The target is molybdenum cofactor biosynthesis protein MoaE, from Chloroflexota: MVEVTQDPITPDLIIDRVRGESSNGATVSFIGSLRGYSADGRRLRFAECEENQQAAEKLLREVGDEVRARWSLEDVAICHRVGRIEVGDVIMVVAIAAPHRQEAFEACQYAVDRAKENILIREVL

The starting design is a 91-residue minibinder: SRRSRTVRAGGVEVFAEVYEEEDEESGRRGLFMDVRAYDYSDPLESGLWSMPNVRVEDEADIREVLRAIPRLLPRADDEEAFEPPFEVEEE

Backbone model:
Amino acid sequence: MVEVTQDPITPDLIIDRVRGESSNGATVSFIGSLRGYSADGRRLRFAECEENQQAAEKLLREVGDEVRARWSLEDVAICHRVGRIEVGDVIMVVAIAAPHRQEAFEACQYAVDRAKENILIREVL
Amino acid sequence: SRRSRTVRAGGVEVFAEVYEEEDEESGRRGLFMDVRAYDYSDPLESGLWSMPNVRVEDEADIREVLRAIPRLLPRADDEEAFEPPFEVEEE
């Protein structure tokens, strides 16, 4: 499942999409939230993700396809916010269910890293 | 009863809790582990990694789960930073 939205994300709704499956083993999730200051210590007003919704969906579907193929997994959920993101808001949720915990961790880390590499967020000071 | 562990390394802080719970289908007691990792390594984003309700068989298995988390951490020069402290808390 891949979802891109301008609306606030409720992480449990995303995580529940892989947690209730008949798969065995482990579920790993990542919840990323906007921090209140920039890397140089200046206070953020908010952040902007200017990616087109359809373009972001295509990128994240490619990430999901890579995860499913590389780890032979089916239970992948990725949700990403676009538009204006307030301090403390959820930016992204990734949830992965797998037969074994090591696969779930590796796949989740990969998905998070790939999403961050391809979907950029601009700080507004 | 439950036991908890904290591990800190390279901008990531890991909390783990180990507990016993009865499997309703089998009726046998099992050992389970909840893991949460707070990831401060990205200056723009606060991360929370979670792996709830992991079935573990023994203490070696618990250590293996905790060692898997270091793949999320920046490179550390000191392997001791990844060894979990063990705390036994009984109330």

The site spans a sheet, a helix and nearby loops of the target. The binder's fourth strand pairs with target Ser29, Ile31 and Ser33 through backbone hydrogen bonds, and the loop before it meets target Arg35 and Lys116. The binder's helix lies against target Arg101 and Phe105.

All structures and binding changes here are computed, not measured in the lab. Each trial alters the current lead, initially the starting design, and its substitutions carry forward only if it becomes the new lead.

Trial 1. Binder Glu45 lies against target Phe30, Gly32 and Ile91 and forms a salt bridge with Lys116. Binder Met51 touches target Val28, Arg101 and Phe105, and binder Val65 also meets that arginine. Is Glu45Asn/Met51Ile/Val65Tyr likely to hurt the interaction?

Result: Yes, it likely hurts a great deal. The binder cannot be placed reliably, so there are no new contacts to explain the loss.

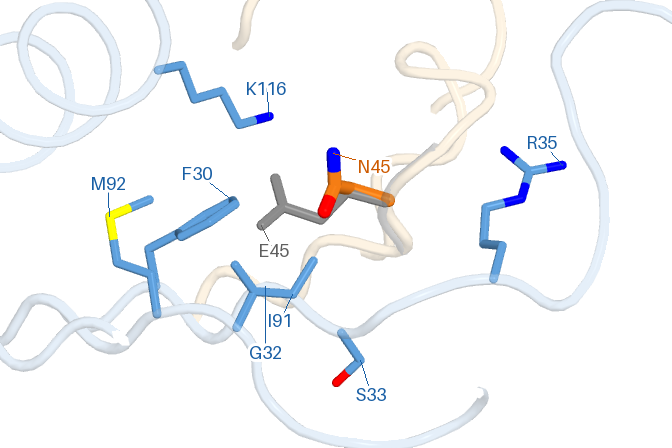
Glu45Asn near target Phe30, Ile91 and Lys116, with the old side chain gray, the new one orange and target residues blue. Throughout, dashed lines are the polar contacts of just the one model drawn; the text goes by what most predictions agree on, which may be fewer bonds.

Trial 2. Binder Asp42 has a backbone hydrogen bond with target Arg35 and, like binder Glu45, pairs with target Lys116. Binder Val65 rests on target Arg101. Does Asp42Glu/Glu45Asp/Val65Arg weaken binding?

Result: Yes, predicted binding falls sharply, again without a reliable placement. Both acids keep their charge, so their altered reach may matter, or the new arginine may repel target Arg101.

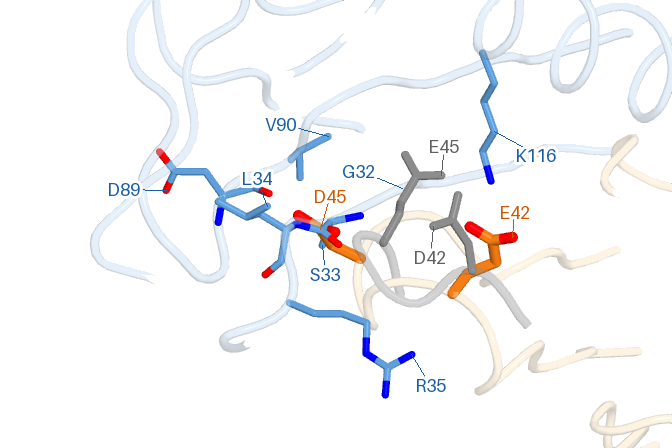
Glu45Asp and Asp42Glu, laid onto the earlier design's pose, near target Arg35 and Lys116.

Trial 3. Binder Glu45 pairs with target Lys116, binder Leu48 shares a backbone bond with target Ile31, and binder Arg55 grazes target Arg101. Assume Glu45Gln/Leu48Gly/Arg55Ile is introduced. Is binding predicted to drop?

Result: Yes, it is predicted to drop steeply. Binder Gln45 keeps the packing but loses the salt bridge. Binder Gly48 keeps the backbone bond, though glycine's flexibility may loosen the strand. Either could contribute.

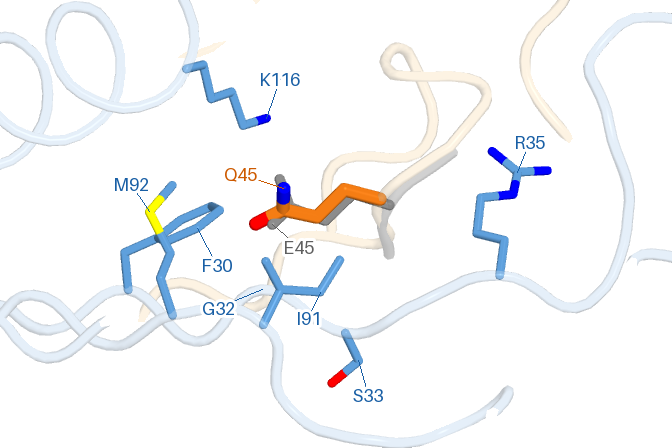
Glu45Gln beside target Phe30, Gly32, Ile91 and Lys116.

Trial 4. Binder Glu45 sits among target Phe30, Gly32, Ile91 and Lys116. Binder Ser46 pairs with the backbone of target Ser33, while binder Pro84 has no lasting contact. Is Glu45Met/Ser46Asp/Pro84Ala bad news for binding?

Result: No, the prediction is good news, and this becomes the current lead. Binder Met45 keeps the old packing, adds target Met92, lies along Lys116 and makes a backbone hydrogen bond to Arg35. Binder Asp46 keeps the strand pairing and forms a salt bridge with target Arg35. A long nonpolar chain plausibly suits the largely hydrophobic patch at position 45, though no substitution is tested alone.

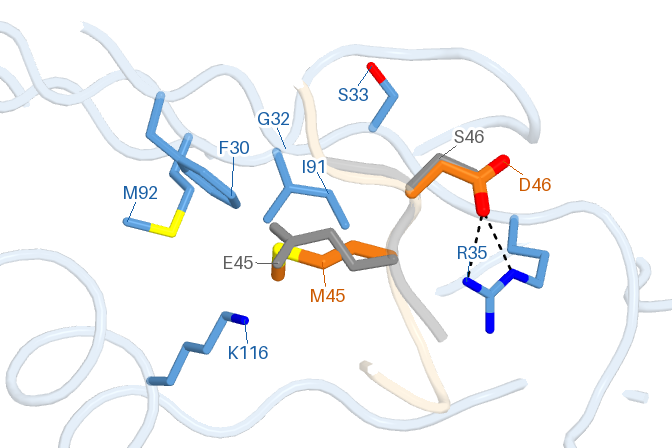
Glu45Met and Ser46Asp with target Phe30, Arg35, Ile91, Met92 and Lys116.

Trial 5. Binder Glu17, in the second strand, and Asn53, in the fourth, have no regular target partners. Is Glu17Asp/Asn53Gly likely to harm the interaction?

Result: No, it is predicted to stay about the same. Neither replacement engages the target, which probably explains the tolerance.

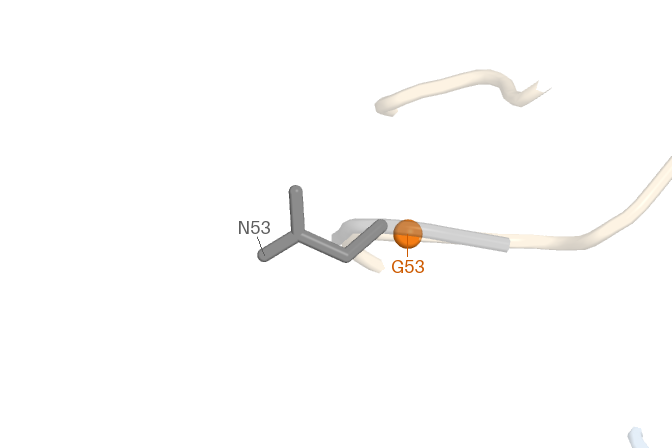
Asn53Gly, with no target residue near enough to draw.

Trial 6. Binder Trp49 nestles against target Phe30, Cys108, Gln109 and Val112, while binder Pro70 and Glu91 make no lasting contact. Does Trp49Tyr/Pro70Ala/Glu91Gln weaken binding?

Result: No, modelled binding looks unaffected. The tyrosine retains most of these partners, exchanging target Val112 for Phe105. A smaller aromatic ring seems sufficient between the target's sheet and helix.

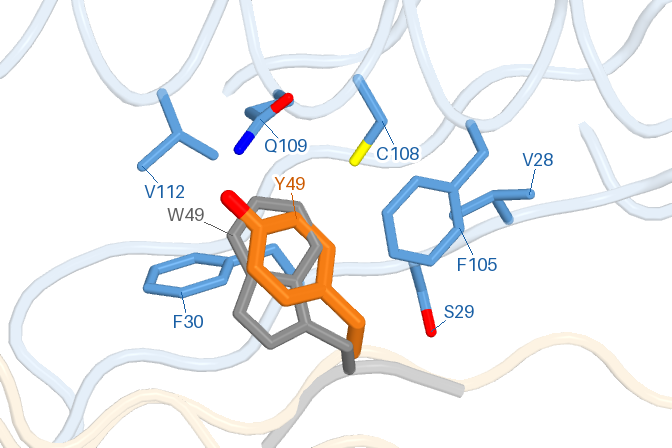
Trp49Tyr among target Phe30, Phe105, Cys108, Gln109 and Val112.

Trial 7. Binder Ser50 pairs with the backbone of target Ser29, and binder Leu72, in the helix, leans on target Phe105 and Gln109. Suppose Ser50Met/Leu72Ala is introduced. Is binding predicted to fall?

Result: No, it is predicted to stay level. The methionine preserves the backbone bond and reaches target Ile31, while the alanine loses the leucine's contacts. The gain and loss may cancel, or both may be minor.

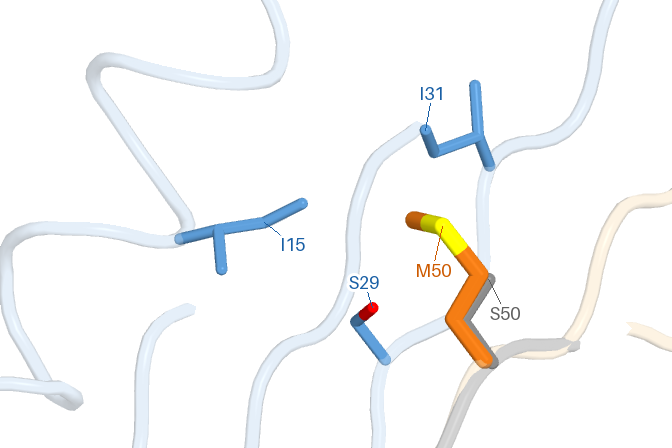
Ser50Met near target Ile15, Ser29 and Ile31.

Trial 8. Binder Asp46 bonds to the backbone of target Ser33 and forms a salt bridge with Arg35. Binder Arg71 has a backbone hydrogen bond with target Gln109. Is Asp46Arg/Arg71Gln bad news for binding?

Result: No, the prediction is neither good nor bad. Binder Arg46 keeps only the strand pairing, and Gln71 just brushes target Gln109. Binder Pro43 and Met45 also lose their bonds to target Arg35. The salt bridge thus seems dispensable, pointing tentatively to Met45 as the source of the gain in trial 4.

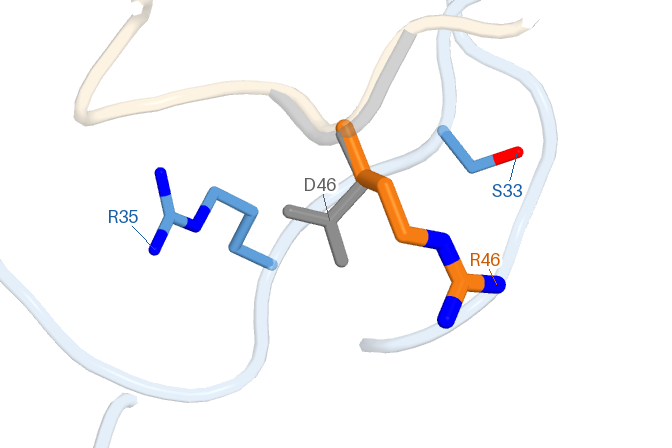
Asp46Arg beside target Ser33 and Arg35.

Trial 9. Binder Leu44, in the loop, touches target Leu34, Ile121 and Glu123 and pairs with the backbone of Arg35. Binder Glu64 forms a salt bridge with target Arg101. Is Leu44Tyr/Glu64Asp likely to hurt the interaction?

Result: No, it is expected to hold steady. The tyrosine keeps the backbone bond and the contact with target Glu123, while the shorter aspartate scarcely reaches target Arg101. The lost contacts appear to matter little.

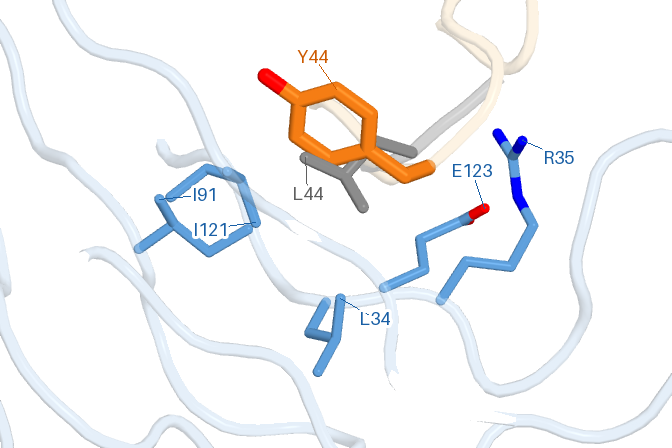
Leu44Tyr near target Leu34, Arg35, Ile121 and Glu123.

Trial 10. In the binder's helix, Ala68 touches target Phe105, and binder Pro74 has no lasting contact. Does Ala68Ser/Pro74Leu weaken binding?

Result: No, it strengthens predicted binding, and this becomes the current lead. Neither new residue holds a target contact. Instead, binder Leu73 now meets target Phe105, and binder Arg75 forms a salt bridge with target Asp113. Removing a proline may let the end of the helix settle differently, but the serine could also contribute.

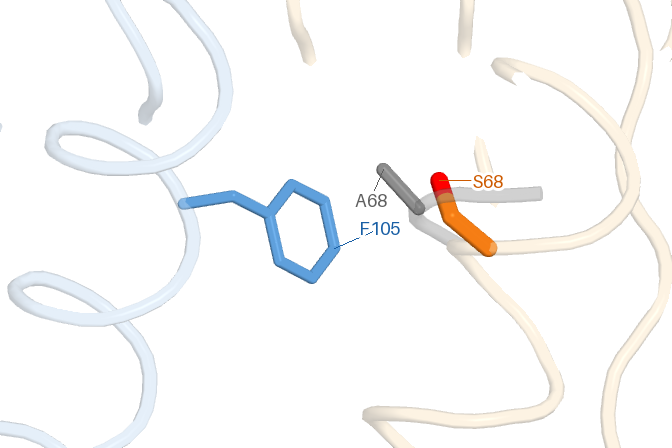
Ala68Ser beside target Phe105.

Trial 11. Binder Asp46 engages target Ser33 and Arg35, and binder Val54 rests against target Arg101. Assume Asp46Glu/Val54Ala is introduced. Is binding predicted to drop?

Result: No, it is predicted to remain level. The glutamate keeps the backbone bond and touches target Arg35 without a salt bridge, while the alanine loses contact. Strand pairing again seems enough at binder position 46.

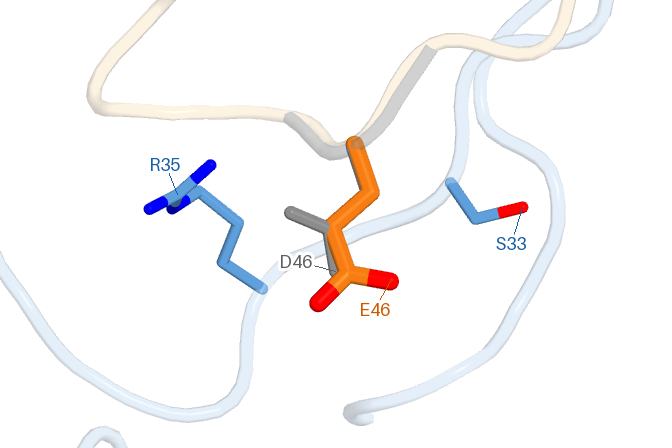
Asp46Glu with target Ser33 and Arg35.

Trial 12. Binder Met45 contacts target Phe30, Gly32, Ile91, Met92 and Lys116, and binder Arg75, just past the helix, pairs with target Asp113. Is Met45Gly/Arg75Leu bad news for binding?

Result: Yes, the prediction is very bad news. Glycine keeps the backbone bond to target Arg35 but has no side chain to cover the hydrophobic patch, and leucine cannot form the salt bridge. Either loss, or both, could account for the drop.

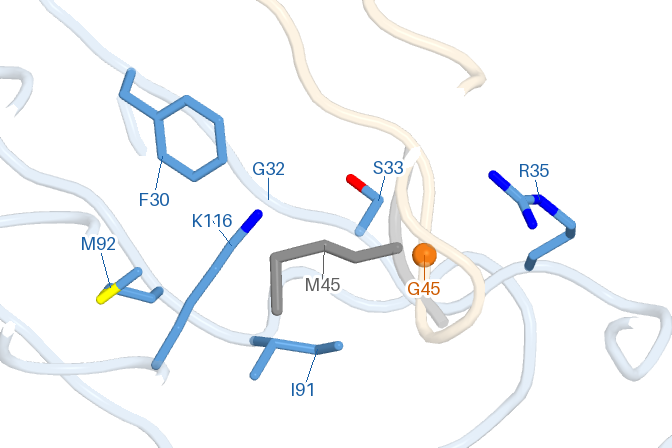
Met45Gly among target Phe30, Ile91, Met92 and Lys116.

Trial 13. Binder Trp49 now touches target Phe30, Phe105, Cys108, Gln109 and Val112, while binder Arg67 and Pro85 lack regular partners. Is Trp49Tyr/Arg67Glu/Pro85Thr likely to harm the interaction?

Result: No, the computed interaction is about the same. Tyrosine keeps all those contacts, and the charge reversal is probably tolerated because that position does not engage the target.

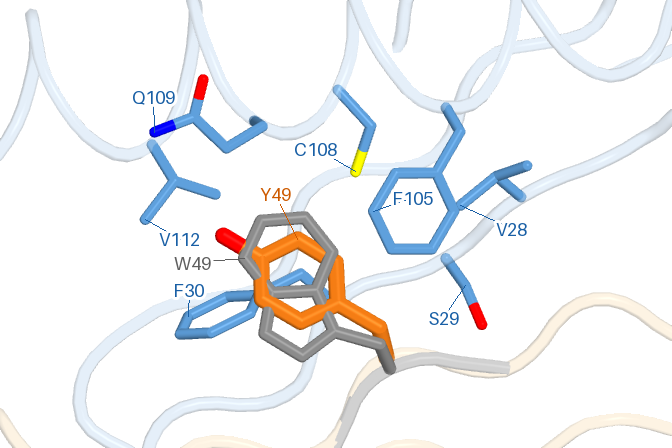
Trp49Tyr near target Phe30, Phe105 and Val112.

Trial 14. Binder Tyr40, in the loop, has a backbone hydrogen bond with target Arg35, and binder Trp49 lies between target Phe30 and the target's helix. Does Tyr40Ser/Trp49Tyr weaken binding?

Result: No, predicted binding looks unchanged. Both replacements keep the old contacts, suggesting that binder position 40 needs no ring to make its bond.

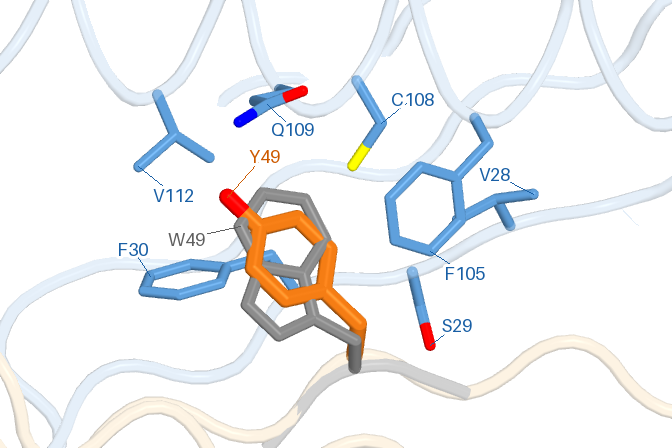
Trp49Tyr with target Phe30, Cys108 and Gln109.

Trial 15. Binder Tyr40 bonds to target Arg35, binder Met51 touches target Val28 and Arg101, and binder Ile69 lies on target Phe105. Suppose Tyr40Arg/Met51Val/Ile69Arg is introduced. Is binding predicted to fall?

Result: Yes, it is predicted to fall a long way. Binder Arg40 keeps the bond but brings a like charge close to target Arg35. Binder Val51 exchanges target Arg101 for Phe105, and binder Arg69 puts a charged side chain against that same ring. Repulsion and poorer hydrophobic packing are both plausible causes.

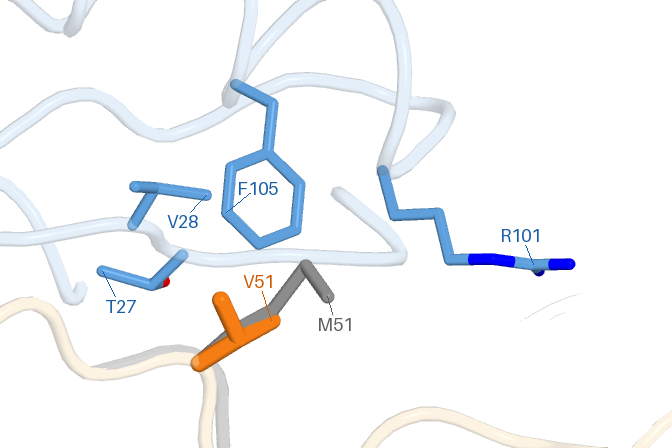
Met51Val near target Val28, Arg101 and Phe105.

Trial 16. Binder Leu48 and Ser50 pair with the backbones of target Ile31 and Ser29. Binder Leu72 touches target Phe105 and has a backbone bond with Gln109. Is Leu48Thr/Ser50His/Leu72Gln bad news for binding?

Result: No, the prediction is neutral. These contacts persist, and the glutamine adds a hydrogen bond to target Gln109. Elsewhere, binder Arg55 and Asp61 lose their bonds to target Arg101 at no evident net cost. The two strand positions probably tolerate change because they bond through the backbone.

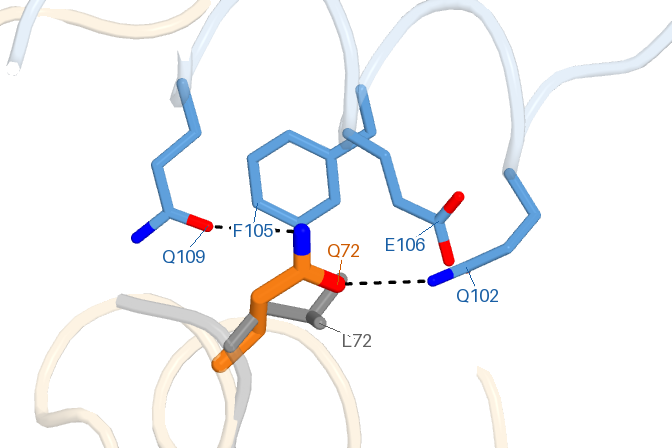
Leu72Gln beside target Phe105, Glu106 and Gln109.

Trial 17. Binder Ser50 pairs with target Ser29, while binder Asp61 and Arg75 form salt bridges with target Arg101 and Asp113, respectively. Is Ser50Ala/Asp61Leu/Arg75Leu likely to hurt the interaction?

Result: Yes, it is predicted to hurt badly. The strand pairing survives, but both salt bridges vanish, and binder Arg55 and Leu72 lose their contacts too. Arg75Leu also features in the large drop of trial 12, which makes it a suspect, although it is never tested alone.

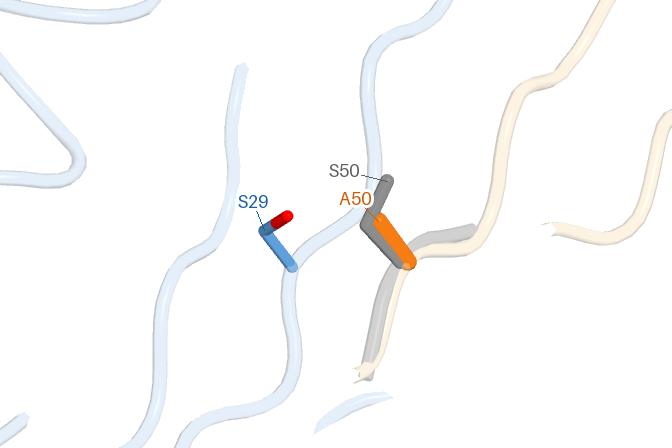
Ser50Ala beside target Ser29.

The best design overall comes from trial 10 and carries Glu45Met/Ser46Asp/Ala68Ser/Pro74Leu/Pro84Ala. Its interface is modelled with confidence, and it is predicted to bind better than the start.

Its sequence is: SRRSRTVRAGGVEVFAEVYEEEDEESGRRGLFMDVRAYDYSDPLMDGLWSMPNVRVEDEADIREVLRSIPRLLLRADDEEAFEAPFEVEEE

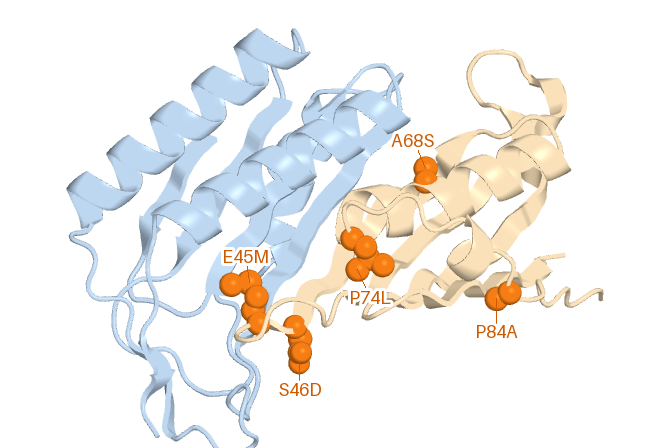
The final complex, with the target pale blue, the binder pale orange and side chains that differ from the start as orange spheres.

The predictions favor a binder whose residues 44, 46, 48 and 50 pair with the backbone of target Arg35, Ser33, Ile31 and Ser29. Side chains at these binder positions can vary considerably. Binder position 45 appears more selective: of the residues tried, long, nonpolar methionine fares best against target Phe30, Ile91 and Met92. At binder position 49, either tryptophan or tyrosine serves.

Along the target's helix, the favored design covers Phe105 with hydrophobic binder residues Ile69 and Leu73, and carries Ser68 with Leu74. It also matches charges, setting binder Arg75 against target Asp113 and, perhaps less critically, binder Asp61 against target Arg101.

The predictions argue against glycine or short polar residues at binder position 45, and against glutamine there together with glycine at 48. They also discourage replacing binder Met51 with valine or isoleucine, placing arginine near target Arg35 at position 40 or on Phe105 at position 69, enlarging binder Val65, and swapping the two charge partners for leucine. Each warning comes from substitutions made in combination, so it marks a risk whose individual size is unknown.